Researcher: A helix glutamate, met by a tyrosine and a histidine from the starting nanobody, marks this site on an ArsR family transcriptional regulator from Subtercola vilae. Numbering is sequential along each chain, with no antibody scheme.

The target is: MTIPASEVIRAISASAESVSEIVRRTCLRSDEVSETLDELERVGCVSELSVNGDTLYRANRHQISTVTLFGGFPGTT

The starting nanobody is: QVQLQESGGGLEQPGGSLRLSCATSGVVSTFLASGWYRQAPGKQRELVATFVSNGRTTYADFVEGRFTISRDNAKNTVYLQMNGLRPEDTAVYYCHALANDRSRGGYVLYWGQGTQVTVSS

Co-folded model of the target and the binder:
Amino acid sequence: MTIPASEVIRAISASAESVSEIVRRTCLRSDEVSETLDELERVGCVSELSVNGDTLYRANRHQISTVTLFGGFPGTT
Amino acid sequence: QVQLQESGGGLEQPGGSLRLSCATSGVVSTFLASGWYRQAPGKQRELVATFVSNGRTTYADFVEGRFTISRDNAKNTVYLQMNGLRPEDTAVYYCHALANDRSRGGYVLYWGQGTQVTVSS
Repeated sequence: MTIPASEVIRAISASAESVSEIVRRTCLRSDEVSETLDELERVGCVSELSVNGDTLYRANRHQISTVTLFGGFPGTT
Repeated sequence: QVQLQESGGGLEQPGGSLRLSCATSGVVSTFLASGWYRQAPGKQRELVATFVSNGRTTYADFVEGRFTISRDNAKNTVYLQMNGLRPEDTAVYYCHALANDRSRGGYVLYWGQGTQVTVSS
């Protein structure tokens, strides 16, 4: 089973977005989007925000640029 | 094609040990993170442990020092050493990896099919 995590990142690259908006933009299932966001948040590429009672997700541009430049986190394999 | 294959599950007694393995087949250029989730019947899937490519590890609170995640980069295999097993650890354990897959144009989240761990007296 695979989920294109880069498409989720792209969906939030310009602005913070809700799960439902990310689902609409990626055409992934809601559970797939949520799982991907959880993993991206765990590695620091995404942050959760609360805006007027809504949960939105924002890309952390610095972290994404770092892992893209190095093909991963520096200092390993 | 990249695939994850879990192994090492089974039936164990409380206090026992198991080592889960997750082998990656296929070619990935780099990985960002890998780890283990578990799902018991009627419950939501929950994180157990993660291994980030810079060597950082994290564990869920319920692990309480009983499990250890590790990775053998030469074999593209991640392990979960499970000690002090309890009945509440009974679940299907899924490995996952976040890695760059050039054939898919970027980072992809991979999931294995799961391996059953059962802890009962």

Modeller: Every structure and outcome here reflects a computed picture of the interface, with no laboratory measurement behind it.

Researcher: The first step is Leu109→Trp in the binder's CDR3. The leucine pairs its backbone with target Ile3 and rests against Ile3, Glu35 and that glutamate, Glu39. What happens?

Modeller: Predicted affinity falls sharply, so the starting design remains the running best. The variant cannot be placed on the target with confidence. An indole is probably too bulky for the space between the target's N-terminal strand and its helix.

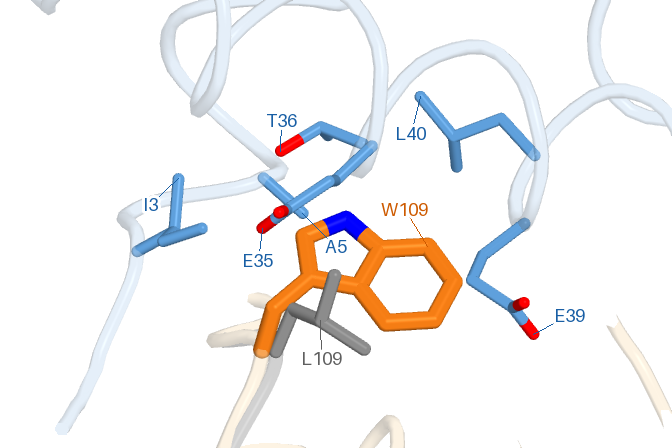
Leu109→Trp is overlaid on the earlier pose near target Ile3, Glu35 and Glu39, with the old side chain gray, the new one orange and target residues blue. The close-ups each come from a single predicted structure, whose polar contacts are dashed; the discussion ignores those that don't recur across predictions.

Researcher: What about Ala33→Ser in CDR1 with Ser53→Tyr in CDR2? The alanine grazes target Val43, and the old serine hydrogen-bonds to the backbone of target Phe73.

Modeller: The pair is predicted to bind far better and becomes the running best. Ser33 hydrogen-bonds to target Glu39. Tyr53 lies against target Val43, Val67, Gly71 and Gly72 and hydrogen-bonds to Gln63. A small hydroxyl plausibly suits the carboxylate while the ring covers a nonpolar patch, but their contributions cannot be separated.

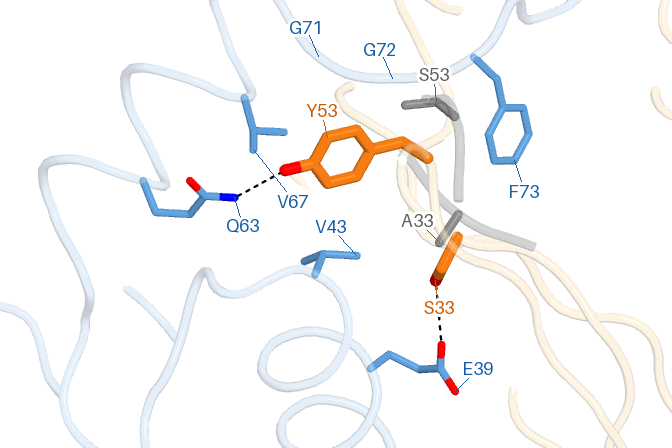
Ala33→Ser and Ser53→Tyr are shown with target Glu39, Val43, Gln63 and Val67.

Researcher: Those positions change again, with Ser33→Ile and Tyr53→Met replacing the side chains that bond to target Glu39 and Gln63. How does that fare?

Modeller: It is predicted to bind much more weakly, so serine and tyrosine stay. Ile33 touches target Glu39, Arg42 and Val43 without a hydrogen bond, and Met53 keeps only target Val67. Placing hydrocarbon beside a carboxylate and giving up the ring's coverage may both be costly.

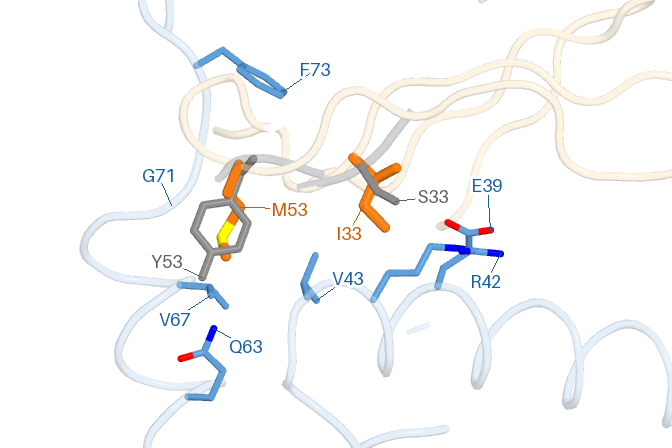
Ser33→Ile and Tyr53→Met appear with target Glu39, Arg42, Val43 and Val67.

Researcher: And Ser33→Thr with Gly105→Phe in CDR3? The serine bonds to target Glu39, while the glycine only brushes target Ser6.

Modeller: These mutations are expected to reduce affinity and are dropped. Thr33 keeps the hydrogen bond, and Phe105 finds no stable partner. Binder Leu98 loses target Leu40 and Val43, though other contacts form. The added methyl may disturb packing, or the loop may need glycine's flexibility.

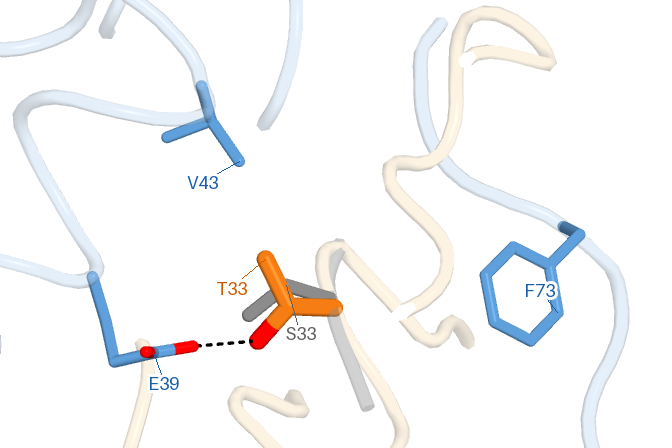
Ser33→Thr is shown beside target Glu39, Val43 and Phe73.

Researcher: In the running best, binder Leu109 pairs with the backbone of target Ile3 and leans on Thr36. What does Leu109→Asp do?

Modeller: It is predicted to impair binding severely, and leucine stays. No reliable pose emerges. Aspartate would put negative charge near target Glu35 and Glu39. Taken with the tryptophan result, this suggests the position needs a nonpolar side chain of moderate size.

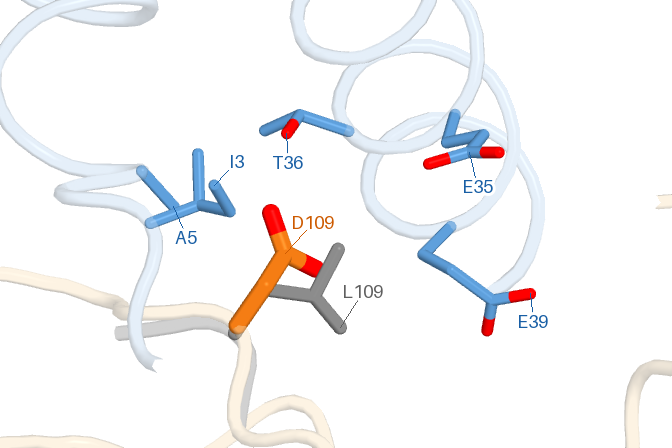
Leu109→Asp is overlaid on the earlier pose near target Ile3, Glu35, Thr36 and Glu39.

Researcher: Next come Thr30→Ile in CDR1 and Asn54→Asp in CDR2. The threonine sits against target Gly72, and the asparagine has no consistent contact.

Modeller: Predicted affinity rises, and both mutations join the running best. Ile30 still meets target Gly72, and Asp54 has no consistent partner either. The contacts do not explain the gain or show which mutation supplies it.

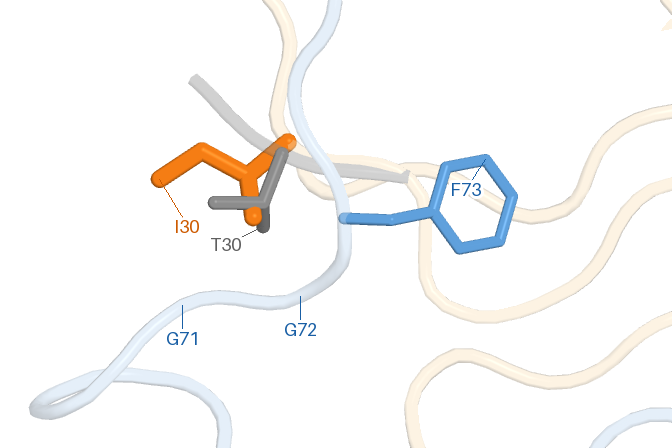
Thr30→Ile appears with target Gly71, Gly72 and Phe73.

Researcher: How about Gly26→Ser in CDR1 with Tyr107→Glu in CDR3? The glycine skims target Thr76. The tyrosine pairs its backbone with target Ala5 and Ser6 and hydrogen-bonds to Thr68.

Modeller: That variant is predicted to bind worse and is set aside. Ser26 makes no lasting contact. Glu107 keeps the backbone pairing and a bond to target Thr68, but lies against target Ala5 and Ile9, nonpolar neighbours that may suit a charge poorly. Losing the glycine could also contribute.

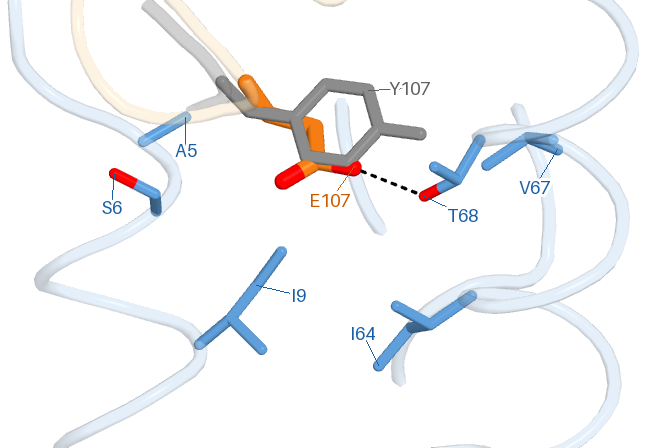
Tyr107→Glu is shown with target Ala5, Ser6, Ile9 and Thr68.

Researcher: Then Tyr107→Leu alone, replacing the same tyrosine at target Ala5, Ser6 and Thr68?

Modeller: It is predicted to bind more tightly and becomes the running best. Leu107 retains the backbone pairing and settles against target Val67 and Thr68, so nonpolar packing seems to serve better here than the tyrosine's hydroxyl. The pose also shifts, bringing binder Val2 and Val27 onto target Phe73 and binder Asn100 to the backbone of target Thr68. Some of the gain may therefore be indirect.

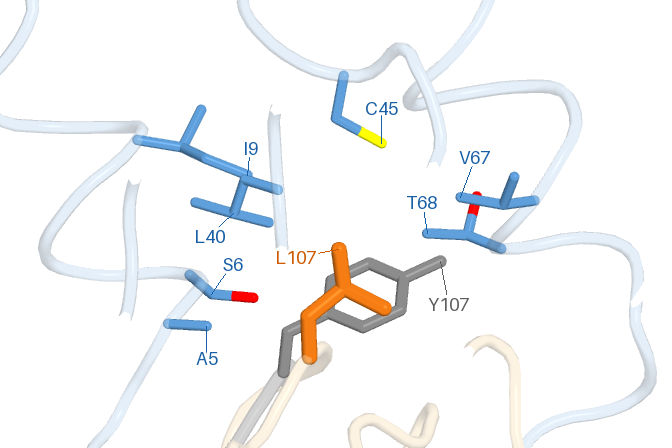
Tyr107→Leu appears among target Ala5, Ser6, Val67 and Thr68.

Researcher: Binder Val27, in CDR1, now rests on target Phe73. What follows from Val27→Leu?

Modeller: Predicted affinity is about unchanged, and valine stays. Leu27 only grazes the ring, which suggests that close packing here contributes little.

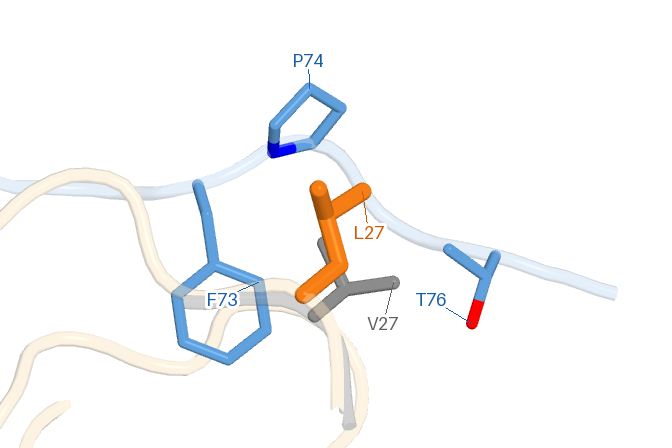
Val27→Leu is shown near target Phe73, Pro74 and Thr76.

Researcher: At the end of CDR3, Tyr110 lies against target Thr2. What about Tyr110→Leu?

Modeller: Predicted affinity falls, so tyrosine is retained. Leu110 still touches target Thr2, but binder Tyr37 loses its hydrogen bond to target Glu39, and binder Val2 and Val27 leave target Phe73. The aromatic ring may help seat the wider interface.

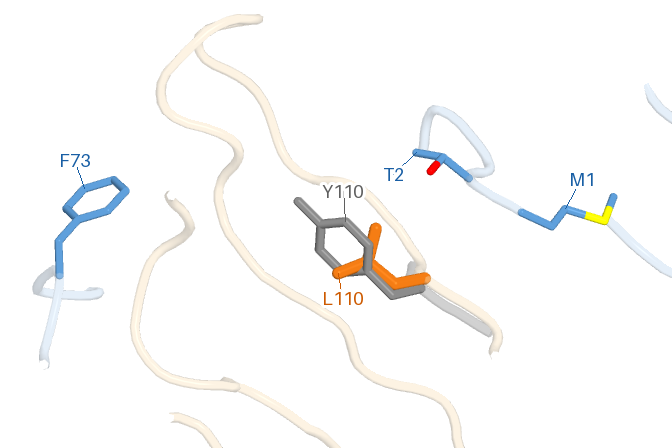
Tyr110→Leu appears with target Met1, Thr2 and Phe73.

Researcher: And Tyr110→Arg, at the same contact with target Thr2?

Modeller: This is expected to reduce affinity greatly, and it too is dropped. Arg110 touches and hydrogen-bonds to target Thr2, while binder Asn100 loses its backbone bond to target Phe73. Those contacts hardly explain so large a loss, though both replacements are consistent with a preference for the ring.

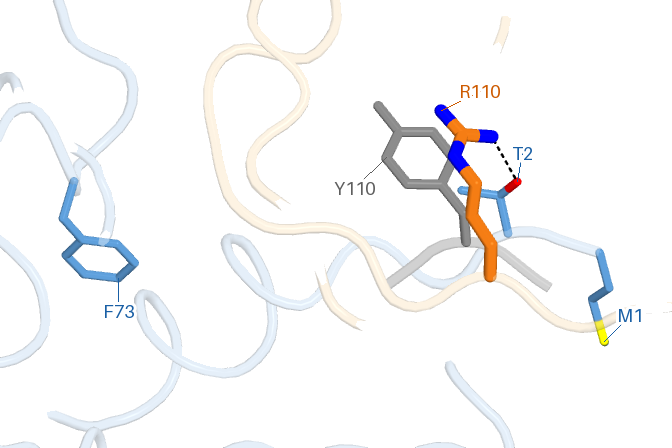
Tyr110→Arg is shown with target Met1, Thr2 and Phe73.

Researcher: Arg104 in CDR3 hydrogen-bonds to target Thr2. How does Arg104→Leu compare?

Modeller: It is predicted to bind about as well, leaving the running best in place. Leu104 has no persistent contact, and the packing around target Phe73 rearranges. The arginine's bond appears dispensable, perhaps because water can replace it.

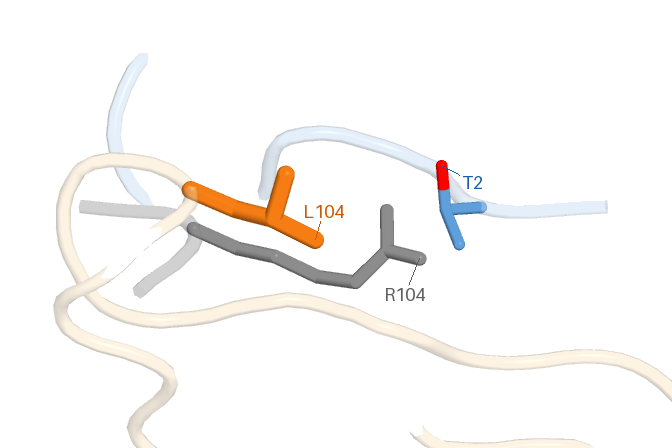
Arg104→Leu appears beside target Thr2.

Researcher: Also in CDR3, what of Asp101→Gly with Leu107→Arg? The aspartate touches target Phe73. The leucine pairs with target Ala5 and Ser6 and rests on Val67 and Thr68.

Modeller: Predicted affinity falls steeply, and neither mutation is kept. There is no trustworthy pose to inspect. A long, charged side chain may fit poorly where leucine sits, in line with the glutamate variant, but glycine could also loosen the loop.

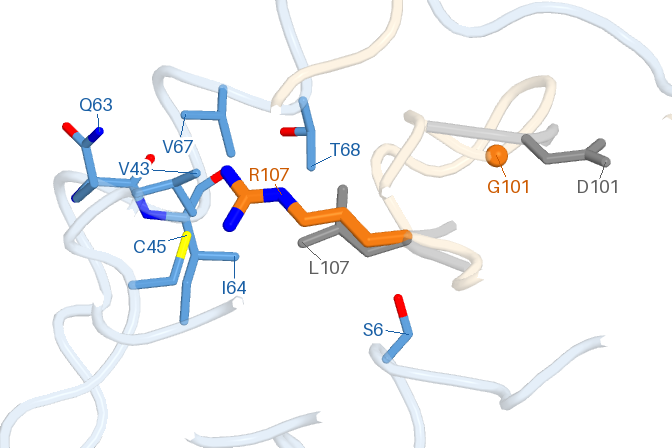
Asp101→Gly and Leu107→Arg are overlaid on the earlier pose near target Ser6, Val67 and Thr68.

Researcher: Another CDR3 step combines Asn100→Tyr and Arg102→His. The asparagine bonds to the backbones of target Thr68 and Phe73 and touches Gly72. The arginine brushes target Gly72, Phe73 and Pro74.

Modeller: Predicted affinity holds roughly level, and the running best stands. Tyr100 lies against target Thr68, Gly71 and Gly72, while His102 bonds to the backbone of target Gly71 and touches Gly72. These gains may simply offset the contacts lost at target Phe73.

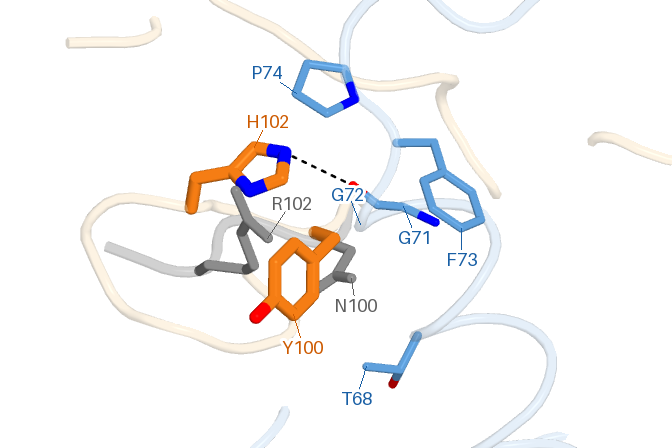
Asn100→Tyr and Arg102→His are shown with target Thr68, Gly71, Gly72 and Phe73.

Researcher: What about Arg104→Ser with Val108→Leu? Both CDR3 residues meet target Thr2, the arginine through a hydrogen bond and the valine through packing.

Modeller: Little change in affinity is expected, so neither is carried forward. Ser104 has no regular partner, and Leu108 reaches target Pro4 as well as Thr2. Binder Asn100 loses target Gly72 and Phe73, which may cancel any benefit of the longer reach.

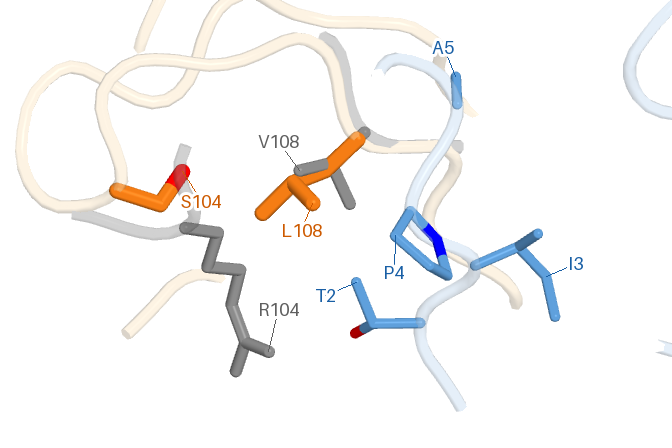
Arg104→Ser and Val108→Leu appear along target Thr2, Ile3, Pro4 and Ala5.

Researcher: And Val28→Ile in CDR1 with Val52→Thr in CDR2? Val28 scarcely reaches target Phe73, while Val52 sits against target Arg42 and Val43.

Modeller: The pair is predicted to bind much the same, and both valines remain. Ile28 makes no stable contact, and Thr52 keeps the valine's partners. Threonine resembles valine in shape, so size may matter more than polarity there.

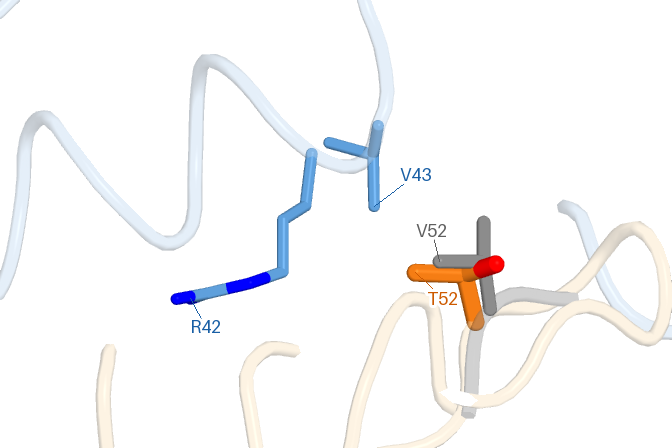
Val52→Thr is shown against target Arg42 and Val43.

Researcher: How does Val52→Trp with Arg104→Ile fare? The valine meets target Arg42 and Val43, and the arginine bonds to target Thr2.

Modeller: It is predicted to bind far worse and is not kept. Trp52 meets the same residues and Ile104 grazes target Thr2, but binder Tyr53 loses its bond to target Gln63. Since other replacements of binder Arg104 are tolerated, crowding by tryptophan is the likelier cause, although this step does not isolate it.

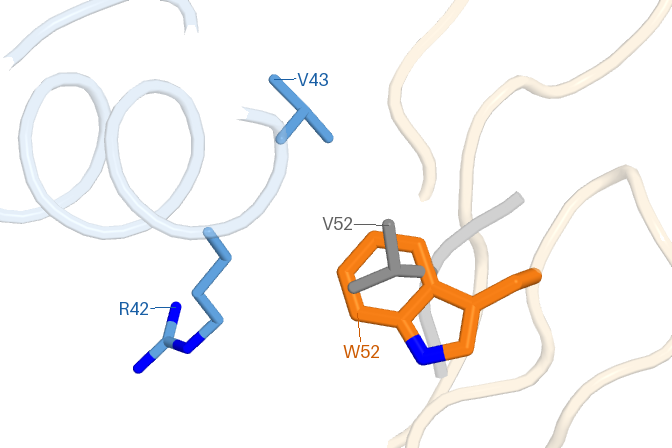
Val52→Trp is shown against target Arg42 and Val43.

Researcher: Which design is best overall?

Modeller: The one carrying Thr30→Ile, Ala33→Ser, Ser53→Tyr, Asn54→Asp and Tyr107→Leu. It is predicted to bind far more tightly than the start, with a confidently modelled interface.

Its sequence is: QVQLQESGGGLEQPGGSLRLSCATSGVVSIFLSSGWYRQAPGKQRELVATFVYDGRTTYADFVEGRFTISRDNAKNTVYLQMNGLRPEDTAVYYCHALANDRSRGGLVLYWGQGTQVTVSS

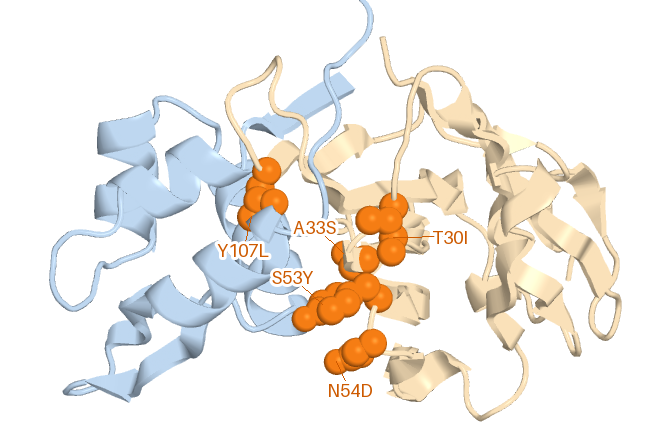
The whole final complex shows the target in pale blue and the binder in pale orange, with side chains that differ from the start as orange spheres.

Researcher: What does this target want from a binder?

Modeller: The predictions favor backbone pairing between binder positions 107, 109 and 111 and the target's N-terminal segment, with leucines at 107 and 109 and tyrosine at 110. On the helix, they favor hydrogen-bond donors around target Glu39, supplied by binder Ser33, Tyr37 and His96, while framework Arg45 forms a salt bridge with target Glu35. Of those donors, only position 33 is varied, and never alone. In CDR2, they favor a compact residue at 52 against target Arg42 and Val43, and a tyrosine at 53 reaching target Gln63, Val67 and Phe70.

Binder positions 27, 28 and 104 look tolerant, and contacts around target Phe73 can often be traded with little predicted effect. The predictions argue against a large ring or an acid at binder position 109, and against removing the ring at 110. With less certainty, because those mutations come in pairs, they also disfavor charge at 107, branching at 33 and bulk at 52.